Binding a protein surface rich in aspartate and glutamate is a problem of paying for lost water. Carboxylates are well solvated, and a binder that covers them has to offer salt bridges or hydrogen bonds in exchange while also fitting the greasy side chains nearby. The target here, a colicin transporter or possibly one domain of it, presents just such a mixture of acidic loops and aromatic residues on strands.

The target sequence is: MFLWISGFLKGDVEDDSLKYELTVRPQFEALVMGCLGWKSLDESADGEWLLTDEQVQQIAIALNERLPTELDLFIGVRE

The starting design, a minibinder of 90 residues, is: NLEQEERRFILASLRKIVKFRIDYVEEKIAGLDEGDERYKKYEELLKRLESLLERLYEIRKMEEIDEELFEEILEIEEEYRRIVREIHKV

Structure prediction before any mutation:
Amino acid sequence: MFLWISGFLKGDVEDDSLKYELTVRPQFEALVMGCLGWKSLDESADGEWLLTDEQVQQIAIALNERLPTELDLFIGVRE
Amino acid sequence: NLEQEERRFILASLRKIVKFRIDYVEEKIAGLDEGDERYKKYEELLKRLESLLERLYEIRKMEEIDEELFEEILEIEEEYRRIVREIHKV
């Protein structure tokens, strides 16, 4: 199981297709979970969760990554 | 009004992640040999997801999301999250 970020167009638009994805590398997993207040992947692995603007900023810093703020970003657990 | 906007935002968000999960399960099925015991388990979960998405699209077409419809959206979200936990156990 691993963390991944998905991005979709904002709002109630007709295009529901995935526009962005990022797999969180294992070395950054604990930092990203800290941003979310998650204690383990198993406890929080029940789908995708919308990231707040603050969480997006914190995760971008933790990953040293530019995240597309023009999208609605979700984080979840994958196999 | 703001209440309707919030309800429509929640509906749209749920619609997107359910559709993503349908695509995810379809990819899992496509990678399985026909004799794999997981094939039937994924197919059952896929049908449940498709039912949820169909209902979300029906609600989207309505002019107003009243209290009963909003309660239904929340129930669909709860069912979605149960399905995801079942997917992780397959």
């Amino acid at each position: 199981m691993f963390l991944w970020i998905s991005g979709f167009l904002k709002g109630d638009v007709e295009d529901d297709s995935l526009k962005y994805e990022l797999t969180v590398r294992p070395q950054f997993e604990a930092l990203v979970m800290g941003c979310l207040g998650w204690k383990s992947l198993d406890e929080s692995a029940d789908g995708e969760w919308l990231l707040t603007d603050e969480q997006v900023q914190q995760i971008a810093i933790a990953l040293n990554e530019r995240l597309p703020t023009e999208l609605d970003l979700f984080i979840g657990v994958r196999e | 009004n703001l209440e309707q906007e919030e309800r429509r935002f929640i509906l749209a968000s749920l619609r997107k992640i359910v559709k993503f999960r349908i695509d995810y399960v379809e990819e899992k099925i496509a990678g399985l040999d026909e004799g794999d015991e997981r094939y039937k388990k994924y197919e059952e979960l896929l049908k449940r997801l498709e039912s949820l998405l169909e209902r979300l699209y029906e609600i989207r077409k309505m002019e107003e999301i009243d209290e009963e419809l909003f309660e239904e959206i929340l129930e669909i979200e709860e069912e979605y999250r149960r399905i995801v936990r079942e997917i992780h156990k397959v």

All structures and outcomes described here are computed, and none has been observed in an experiment.

The binder's first helix lies across target Trp4, Phe8, Leu50 and Phe74 and the loop carrying Asp12 and Asp16. Its second helix reaches that loop too, while its third meets the target from Ala45 to Trp49. In each round, a script makes replacements in the binder's parent sequence, the best design so far.

Round 1 changes arginine 8 to alanine and tyrosine 24 to glutamate, both in the first helix. Arg8 grazes target Asp12, and Tyr24 rests against target Arg78. The variant ranks about level with the parent sequence, which stays. Ala8 has no lasting contact and Glu24 forms a salt bridge with Arg78, so a gain and a loss may cancel, or both may be minor.

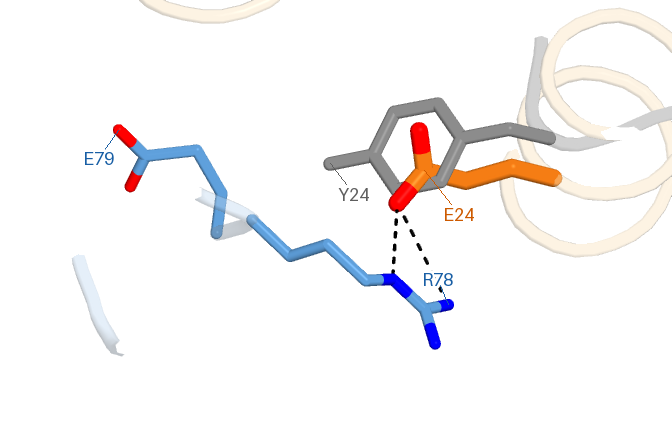
Tyrosine 24 to glutamate near target Arg78 and Glu79, with the old side chain in gray, the new one in orange and target residues in blue. Only one of the repeated predictions is pictured each time, with dashes for its possible hydrogen bonds; the text follows the consensus of the predictions, so the two can differ.

Round 2 turns methionine 62 to glutamate at a loop position with no stable hold on the target. The ranking is essentially unchanged, and the replacement is dropped. Glu62 makes no lasting contact either, which probably explains the indifference.

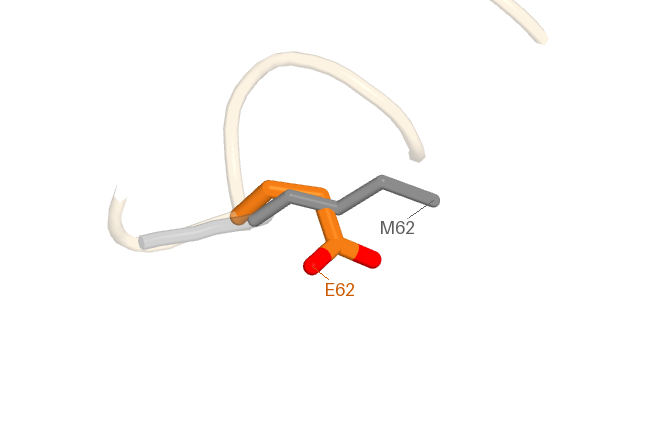
Methionine 62 to glutamate, with no target residue close enough to draw.

Round 3 combines lysine 28 to glutamate with arginine 60 to serine. Lys28, in the first helix, brushes target Glu79, while Arg60, in the second, forms a salt bridge with target Asp12. The result is a poorer predicted binder. Neither new residue keeps a contact. Both replacements remove positive charge near a target carboxylate, so either could be responsible.

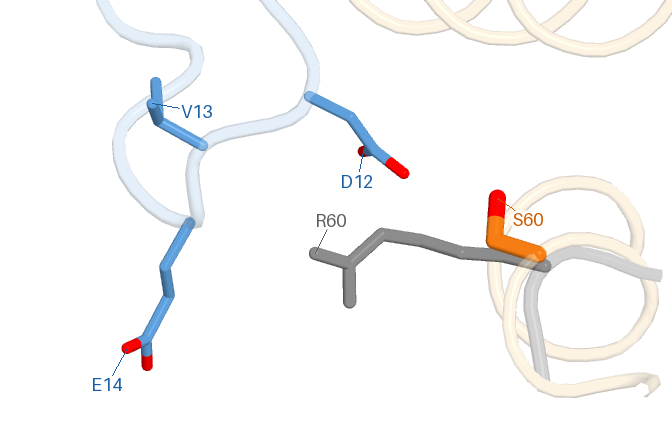
Arginine 60 to serine beside target Asp12, Val13 and Glu14.

Round 4 changes arginine 60 to tyrosine alone, again at the salt bridge to target Asp12. This design ranks lower. Tyr60 lies against target Asp12 and Glu14 and hydrogen bonds to the Glu14 backbone, while binder Arg8 picks up a bridge to Asp12. Taken with the serine variant, this suggests that neutral contacts cannot stand in for a positive charge at position 60.

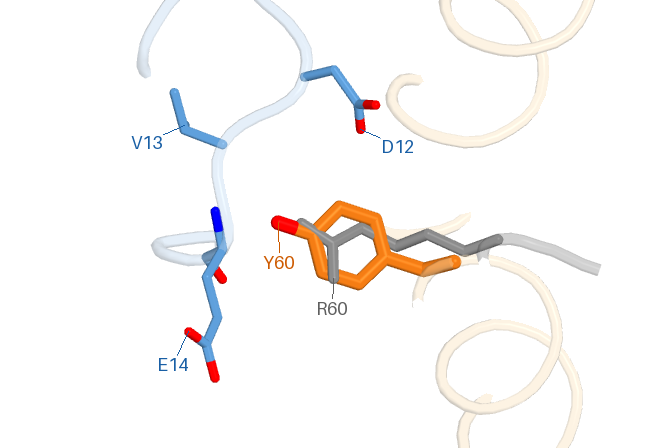
Arginine 60 to tyrosine beside target Asp12, Val13 and Glu14.

Round 5 takes arginine 81 to methionine in the third helix. Arg81 hydrogen bonds to the backbone of target Asp46 and Glu48 and leans on Asp46 and Trp49. The variant ranks far lower, and no reliable bound arrangement emerges, so its contacts cannot be read. Methionine is long but has neither charge nor a side-chain hydrogen bond donor, plausibly a poor match for this acidic loop.

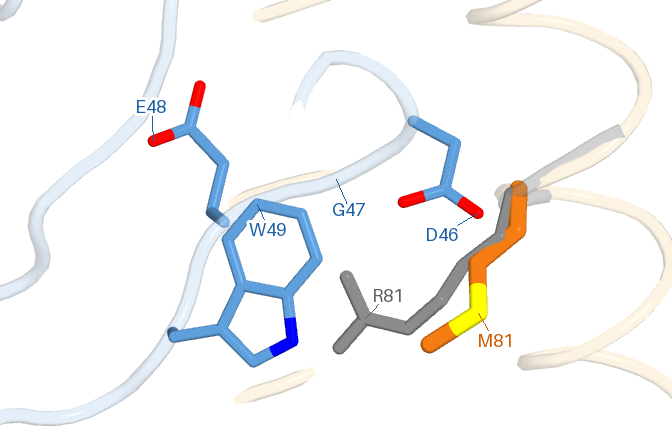
Arginine 81 to methionine, shown with target Asp46, Gly47, Glu48 and Trp49.

In round 6 the replacement is phenylalanine 9 to tryptophan, where the first helix meets target Leu50. Predicted binding holds about steady, and Phe9 stays. Trp9 preserves the Leu50 contact and adds a hydrogen bond to target Asp72, which may be worth little more than the bond to water it displaces.

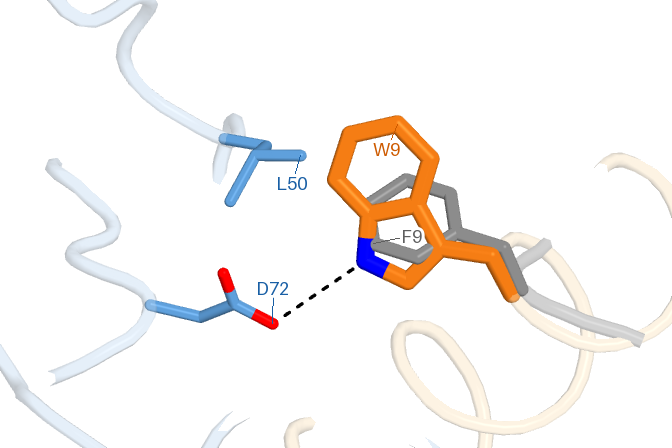
Phenylalanine 9 to tryptophan near target Leu50 and Asp72.

Round 7 pairs tyrosine 24 to phenylalanine with histidine 88 to lysine. Tyr24 lies against target Arg78, and His88, late in the third helix, sits on target Ala45 and hydrogen bonds to its backbone. Together they make a poorer predicted binder. Phe24 only skims Arg78, and Lys88 keeps the hydrogen bond but loses the packing. A looser fit at either site could account for the drop.

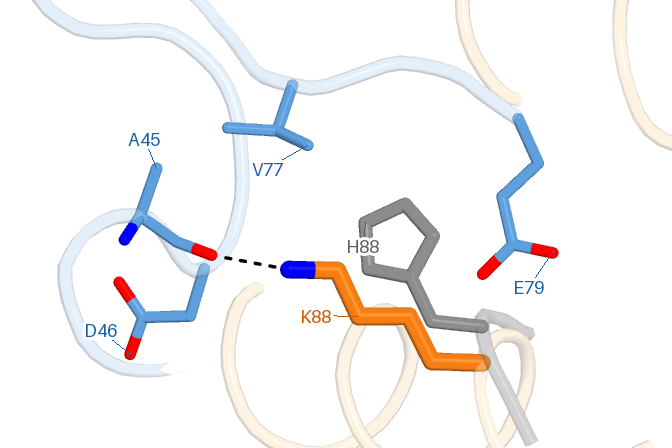
Histidine 88 to lysine among target Ala45, Asp46, Val77 and Glu79.

Round 8 changes serine 13 to asparagine, where the first helix touches target Phe74. The design ranks neither higher nor lower to any clear degree, so serine remains. Asn13 touches the same ring, suggesting room for either small polar side chain.

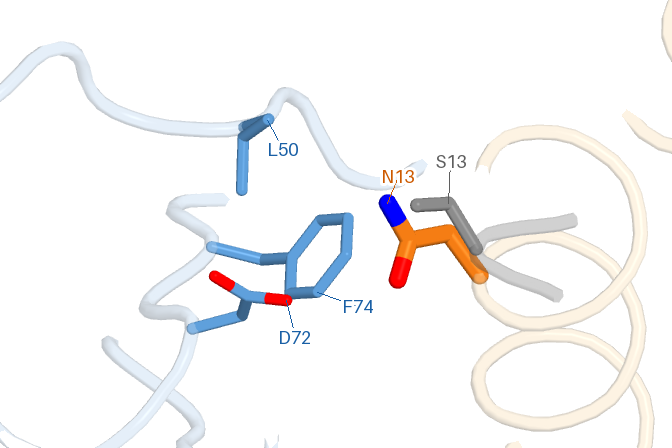
Serine 13 to asparagine near target Leu50, Asp72 and Phe74.

Round 9 alters the third helix with valine 84 to leucine and arginine 85 to histidine. Both original residues contact target Asp46, and Val84 also meets Gly47. The pair ranks lower. Leu84 keeps those contacts, but His85 loses its hold, and binder Arg81 gives up its hydrogen bond to the target Glu48 backbone. Extra bulk, lost charge or both may be the cause.

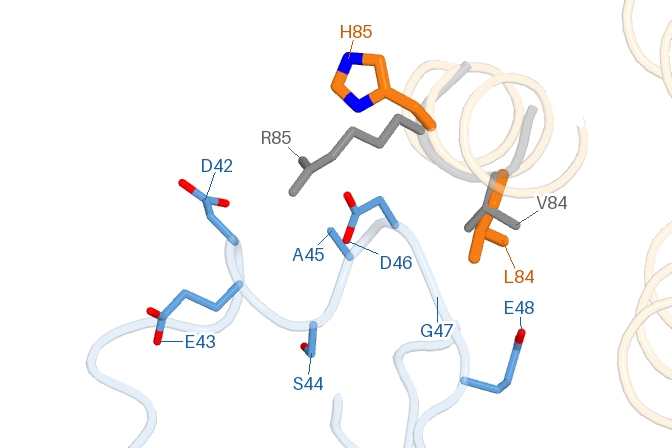
Valine 84 to leucine and arginine 85 to histidine along target Asp42 through Glu48.

Round 10 brings phenylalanine 20 to serine and tyrosine 57 to arginine. Phe20, in the first helix, packs against target Trp4 and Glu48, while Tyr57, in the second, just reaches target Asp16. This is a better predicted binder, and it becomes the parent sequence. Ser20 touches target Phe8 and hydrogen bonds to Arg78, and Arg57 forms a salt bridge with Asp16. Either new polar pairing could explain the gain, which comes even though binder Arg81 loses its backbone hydrogen bonds.

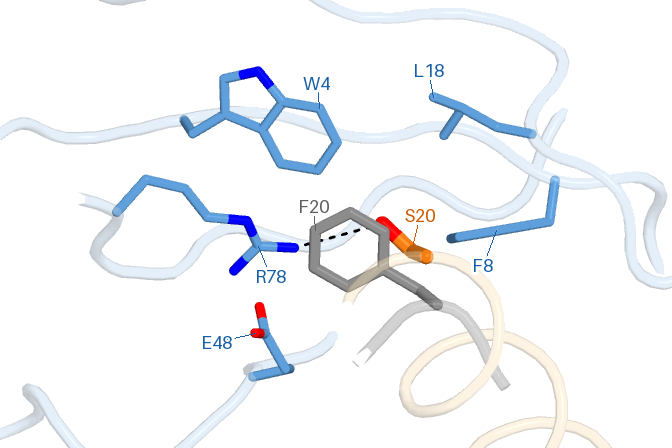
Phenylalanine 20 to serine among target Trp4, Phe8, Leu18, Glu48 and Arg78.

Round 11 trims isoleucine 17 to valine, at a first-helix position lying against target Glu48 and Phe74. The rank hardly moves, and the parent sequence stands. Val17 reaches both partners, so isoleucine's extra carbon appears dispensable.

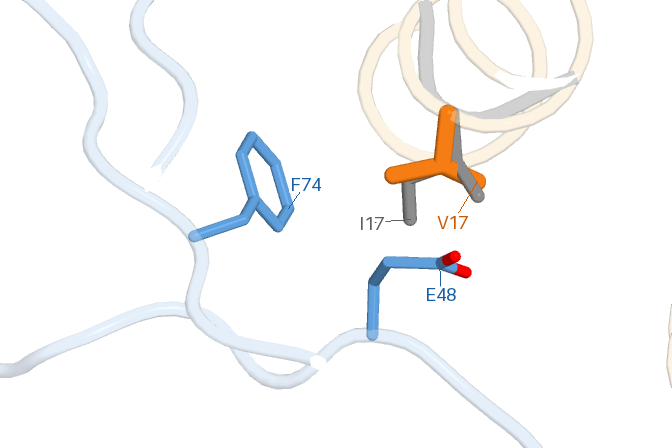
Isoleucine 17 to valine against target Glu48 and Phe74.

Round 12 repeats isoleucine 17 to valine, adding tyrosine 24 to asparagine and glutamate 78 to lysine. Ile17 contacts target Glu48 and Phe74. Tyr24 now lies against target Arg78 and Glu79 and hydrogen bonds to the Glu79 backbone, while the binder's Glu78, in the third helix, has no regular partner on the target.

The combination ranks higher, and all three replacements enter the parent sequence. Val17 keeps its contacts, Asn24 retains only Arg78, and Lys78 stays clear of the target. Since valine alone made no difference, the other replacements or the combination probably matter. The contacts offer no explanation, though a more positive binder may suit an acidic target.

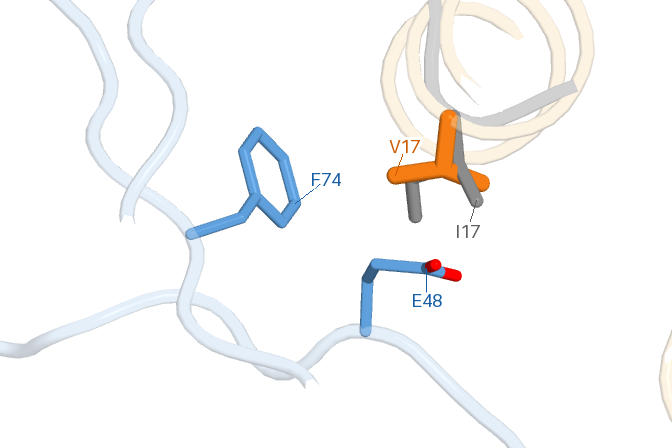
Isoleucine 17 to valine, again with target Glu48 and Phe74.

Round 13 tests arginine 15 to leucine with asparagine 24 to tyrosine. Arg15, in the first helix, forms salt bridges with target Asp12 and Asp16 and hydrogen bonds to the Val13 backbone, and Asn24 touches target Arg78. The variant is a poorer predicted binder. Leu15 has no lasting contact, whereas Tyr24 packs against Arg78 and Glu79 and hydrogen bonds to the latter. Lost polar bonding at position 15 is one possible cause, but the return to tyrosine also undoes part of the previous round.

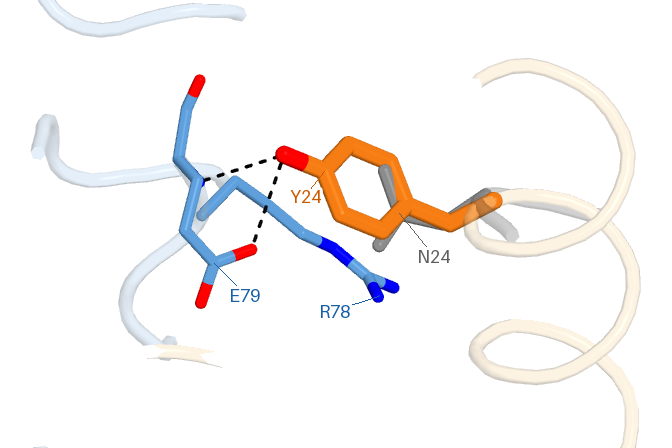
Asparagine 24 to tyrosine beside target Arg78 and Glu79.

Round 14 changes alanine 12 to leucine, arginine 15 to tyrosine and arginine 21 to lysine, all in the first helix. Ala12 grazes target Gly11 and Asp12, and Arg15 holds Asp12, Val13 and Asp16. Arg21 bridges to target Glu48 and Glu79, hydrogen bonds to the Val77 backbone and lies against the like-charged Arg78.

The design ranks about the same and is set aside. Leu12 settles on target Asp12, Tyr15 only brushes Asp16, and Lys21 keeps the Glu48 bridge. Binder Arg57 loses its bridge to Asp16, but Lys19 and Arg60 both gain one, so neighbors may be covering for Arg15.

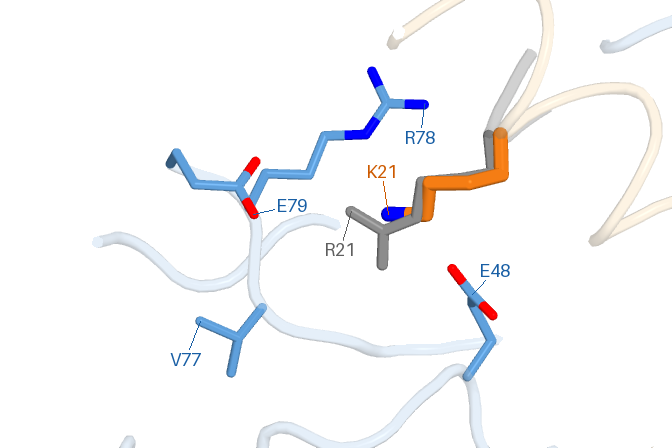
Arginine 21 to lysine near target Glu48, Val77, Arg78 and Glu79.

Round 15 lengthens aspartate 23 to glutamate, at a first-helix position with no sustained target contact. It ranks higher and is carried forward. Glu23 does not engage the target either, but binder Ala12 now rests on target Asp12 and binder Lys19 bridges to target Asp16. The effect looks indirect, perhaps because glutamate favors a helix more than aspartate does.

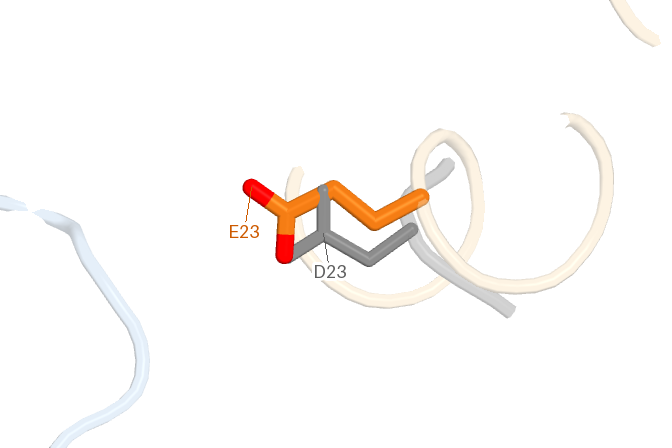
Aspartate 23 to glutamate, with no target residue near enough to show.

Round 16 changes only arginine 15 to histidine, at the contact with target Asp12, Val13 and Asp16. The variant is a comparable predicted binder, and arginine stays. His15 hydrogen bonds to Asp16, while binder Arg60 takes up bonds to Asp16 and the Val13 backbone. These duties appear to be shareable, although Arg60 also reached Val13 in the lower-ranking leucine variant.

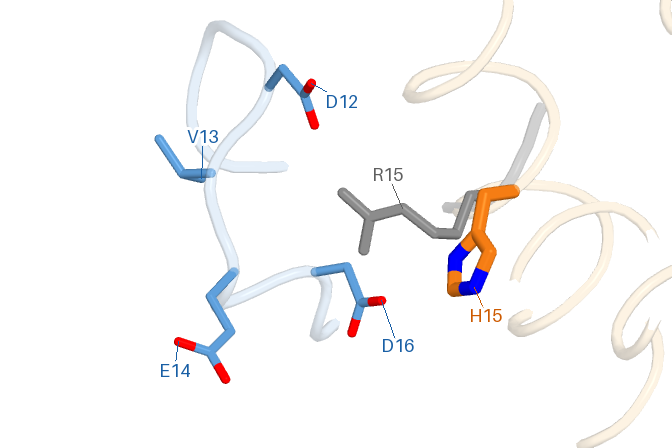
Arginine 15 to histidine beside target Asp12, Val13, Glu14 and Asp16.

Round 17 couples serine 20 to isoleucine with arginine 81 to lysine. Ser20 touches target Phe8 and hydrogen bonds to Arg78, while Arg81 lies against target Asp46 and Trp49 and now bridges to Asp46. The ranking barely shifts, and neither replacement is kept. Ile20 nestles among target Trp4, Ser6, Phe8, Glu48 and Phe74, but Lys81 has no stable contact. The new packing may offset that loss, or lysine may help by retaining the charge that methionine lacked.

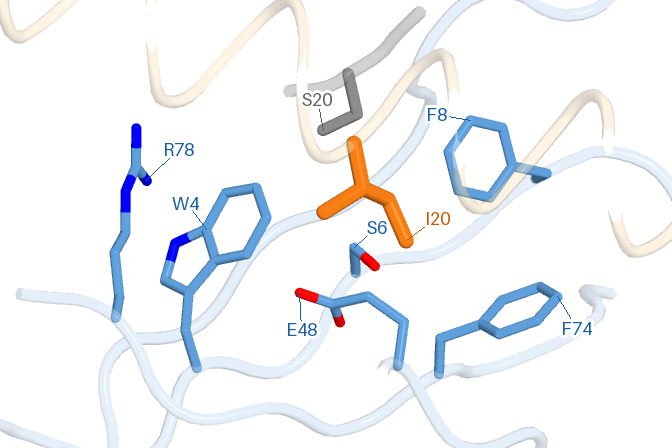
Serine 20 to isoleucine among target Trp4, Ser6, Phe8, Glu48, Phe74 and Arg78.

Round 18 isolates arginine 21 to lysine. Here Arg21 bridges to target Glu48, hydrogen bonds to the Val77 backbone and lies against Arg78. The two designs rank about equally, so the parent sequence holds. Lys21 preserves the Glu48 bridge without the Val77 bond, suggesting that the charge pair is the more useful part.

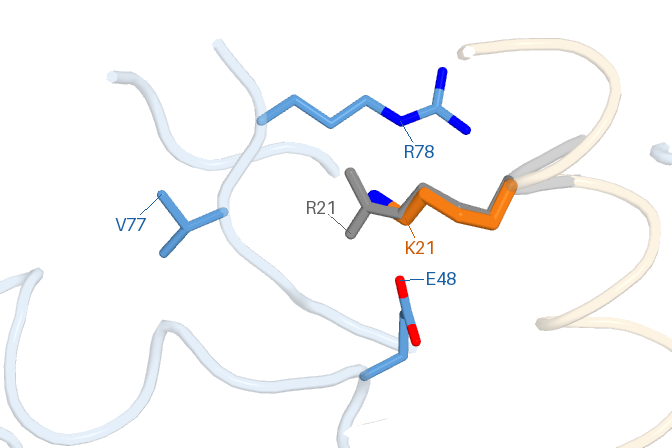
Arginine 21 to lysine near target Glu48, Val77 and Arg78.

Round 19 shortens valine 84 to alanine, where the third helix meets target Asp46. The result is a better predicted binder and is kept. Ala84 still touches Asp46. Binder Arg81 trades its salt bridge for hydrogen bonds to the backbone of target Asp46 and Glu48, and binder Arg85 reaches the backbone of target Asp42. A smaller side chain may let the helix sit more snugly, consistent with the lower rank of the variant containing Leu84.

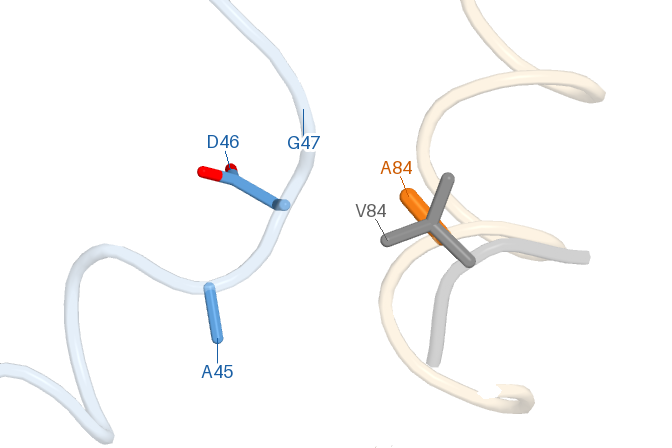
Valine 84 to alanine beside target Ala45, Asp46 and Gly47.

This is the best design of the run. It ranks far higher than the start, with a confidently predicted interface, and carries the replacements Val17, Ser20, Glu23, Asn24, Arg57, Lys78 and Ala84.

Its sequence is: NLEQEERRFILASLRKVVKSRIENVEEKIAGLDEGDERYKKYEELLKRLESLLERLREIRKMEEIDEELFEEILEIEKEYRRIAREIHKV

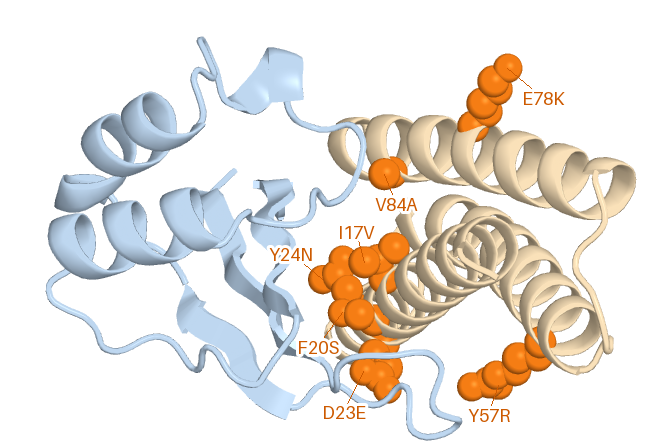
The whole final complex, with the target in pale blue, the binder in pale orange and side chains that differ from the start as orange spheres.

The predictions favor a binder that surrounds this target's acidic loops with positive, hydrogen-bonding side chains. Binder Arg8, Arg15, Lys19, Arg57 and Arg60 pair with target Asp12 or Asp16. Arg60 has the best evidence among them, while position 15 tolerates histidine. Binder position 21 can meet target Glu48 with either arginine or lysine. On the third helix, the modelled interface favors Arg81 against the backbone of target Asp46 and Glu48, with a small residue at 84 and Arg85 and His88 alongside. Binder Lys16 and Tyr80 also make hydrogen bonds, but neither was varied.

Around the target's nonpolar residues, modest packing appears sufficient: an aromatic ring at binder position 9 for Leu50, and a small polar residue at 13 and valine or isoleucine at 17 for Phe74. Serine at 20 and asparagine at 24 suit the region near target Arg78, though each arrived alongside other replacements, and glutamate is favored over aspartate at 23 without any direct contact. The predictions argue most clearly against methionine at 81 and against removing the charge at 60, and more tentatively against bulk at 84 or leucine at 15.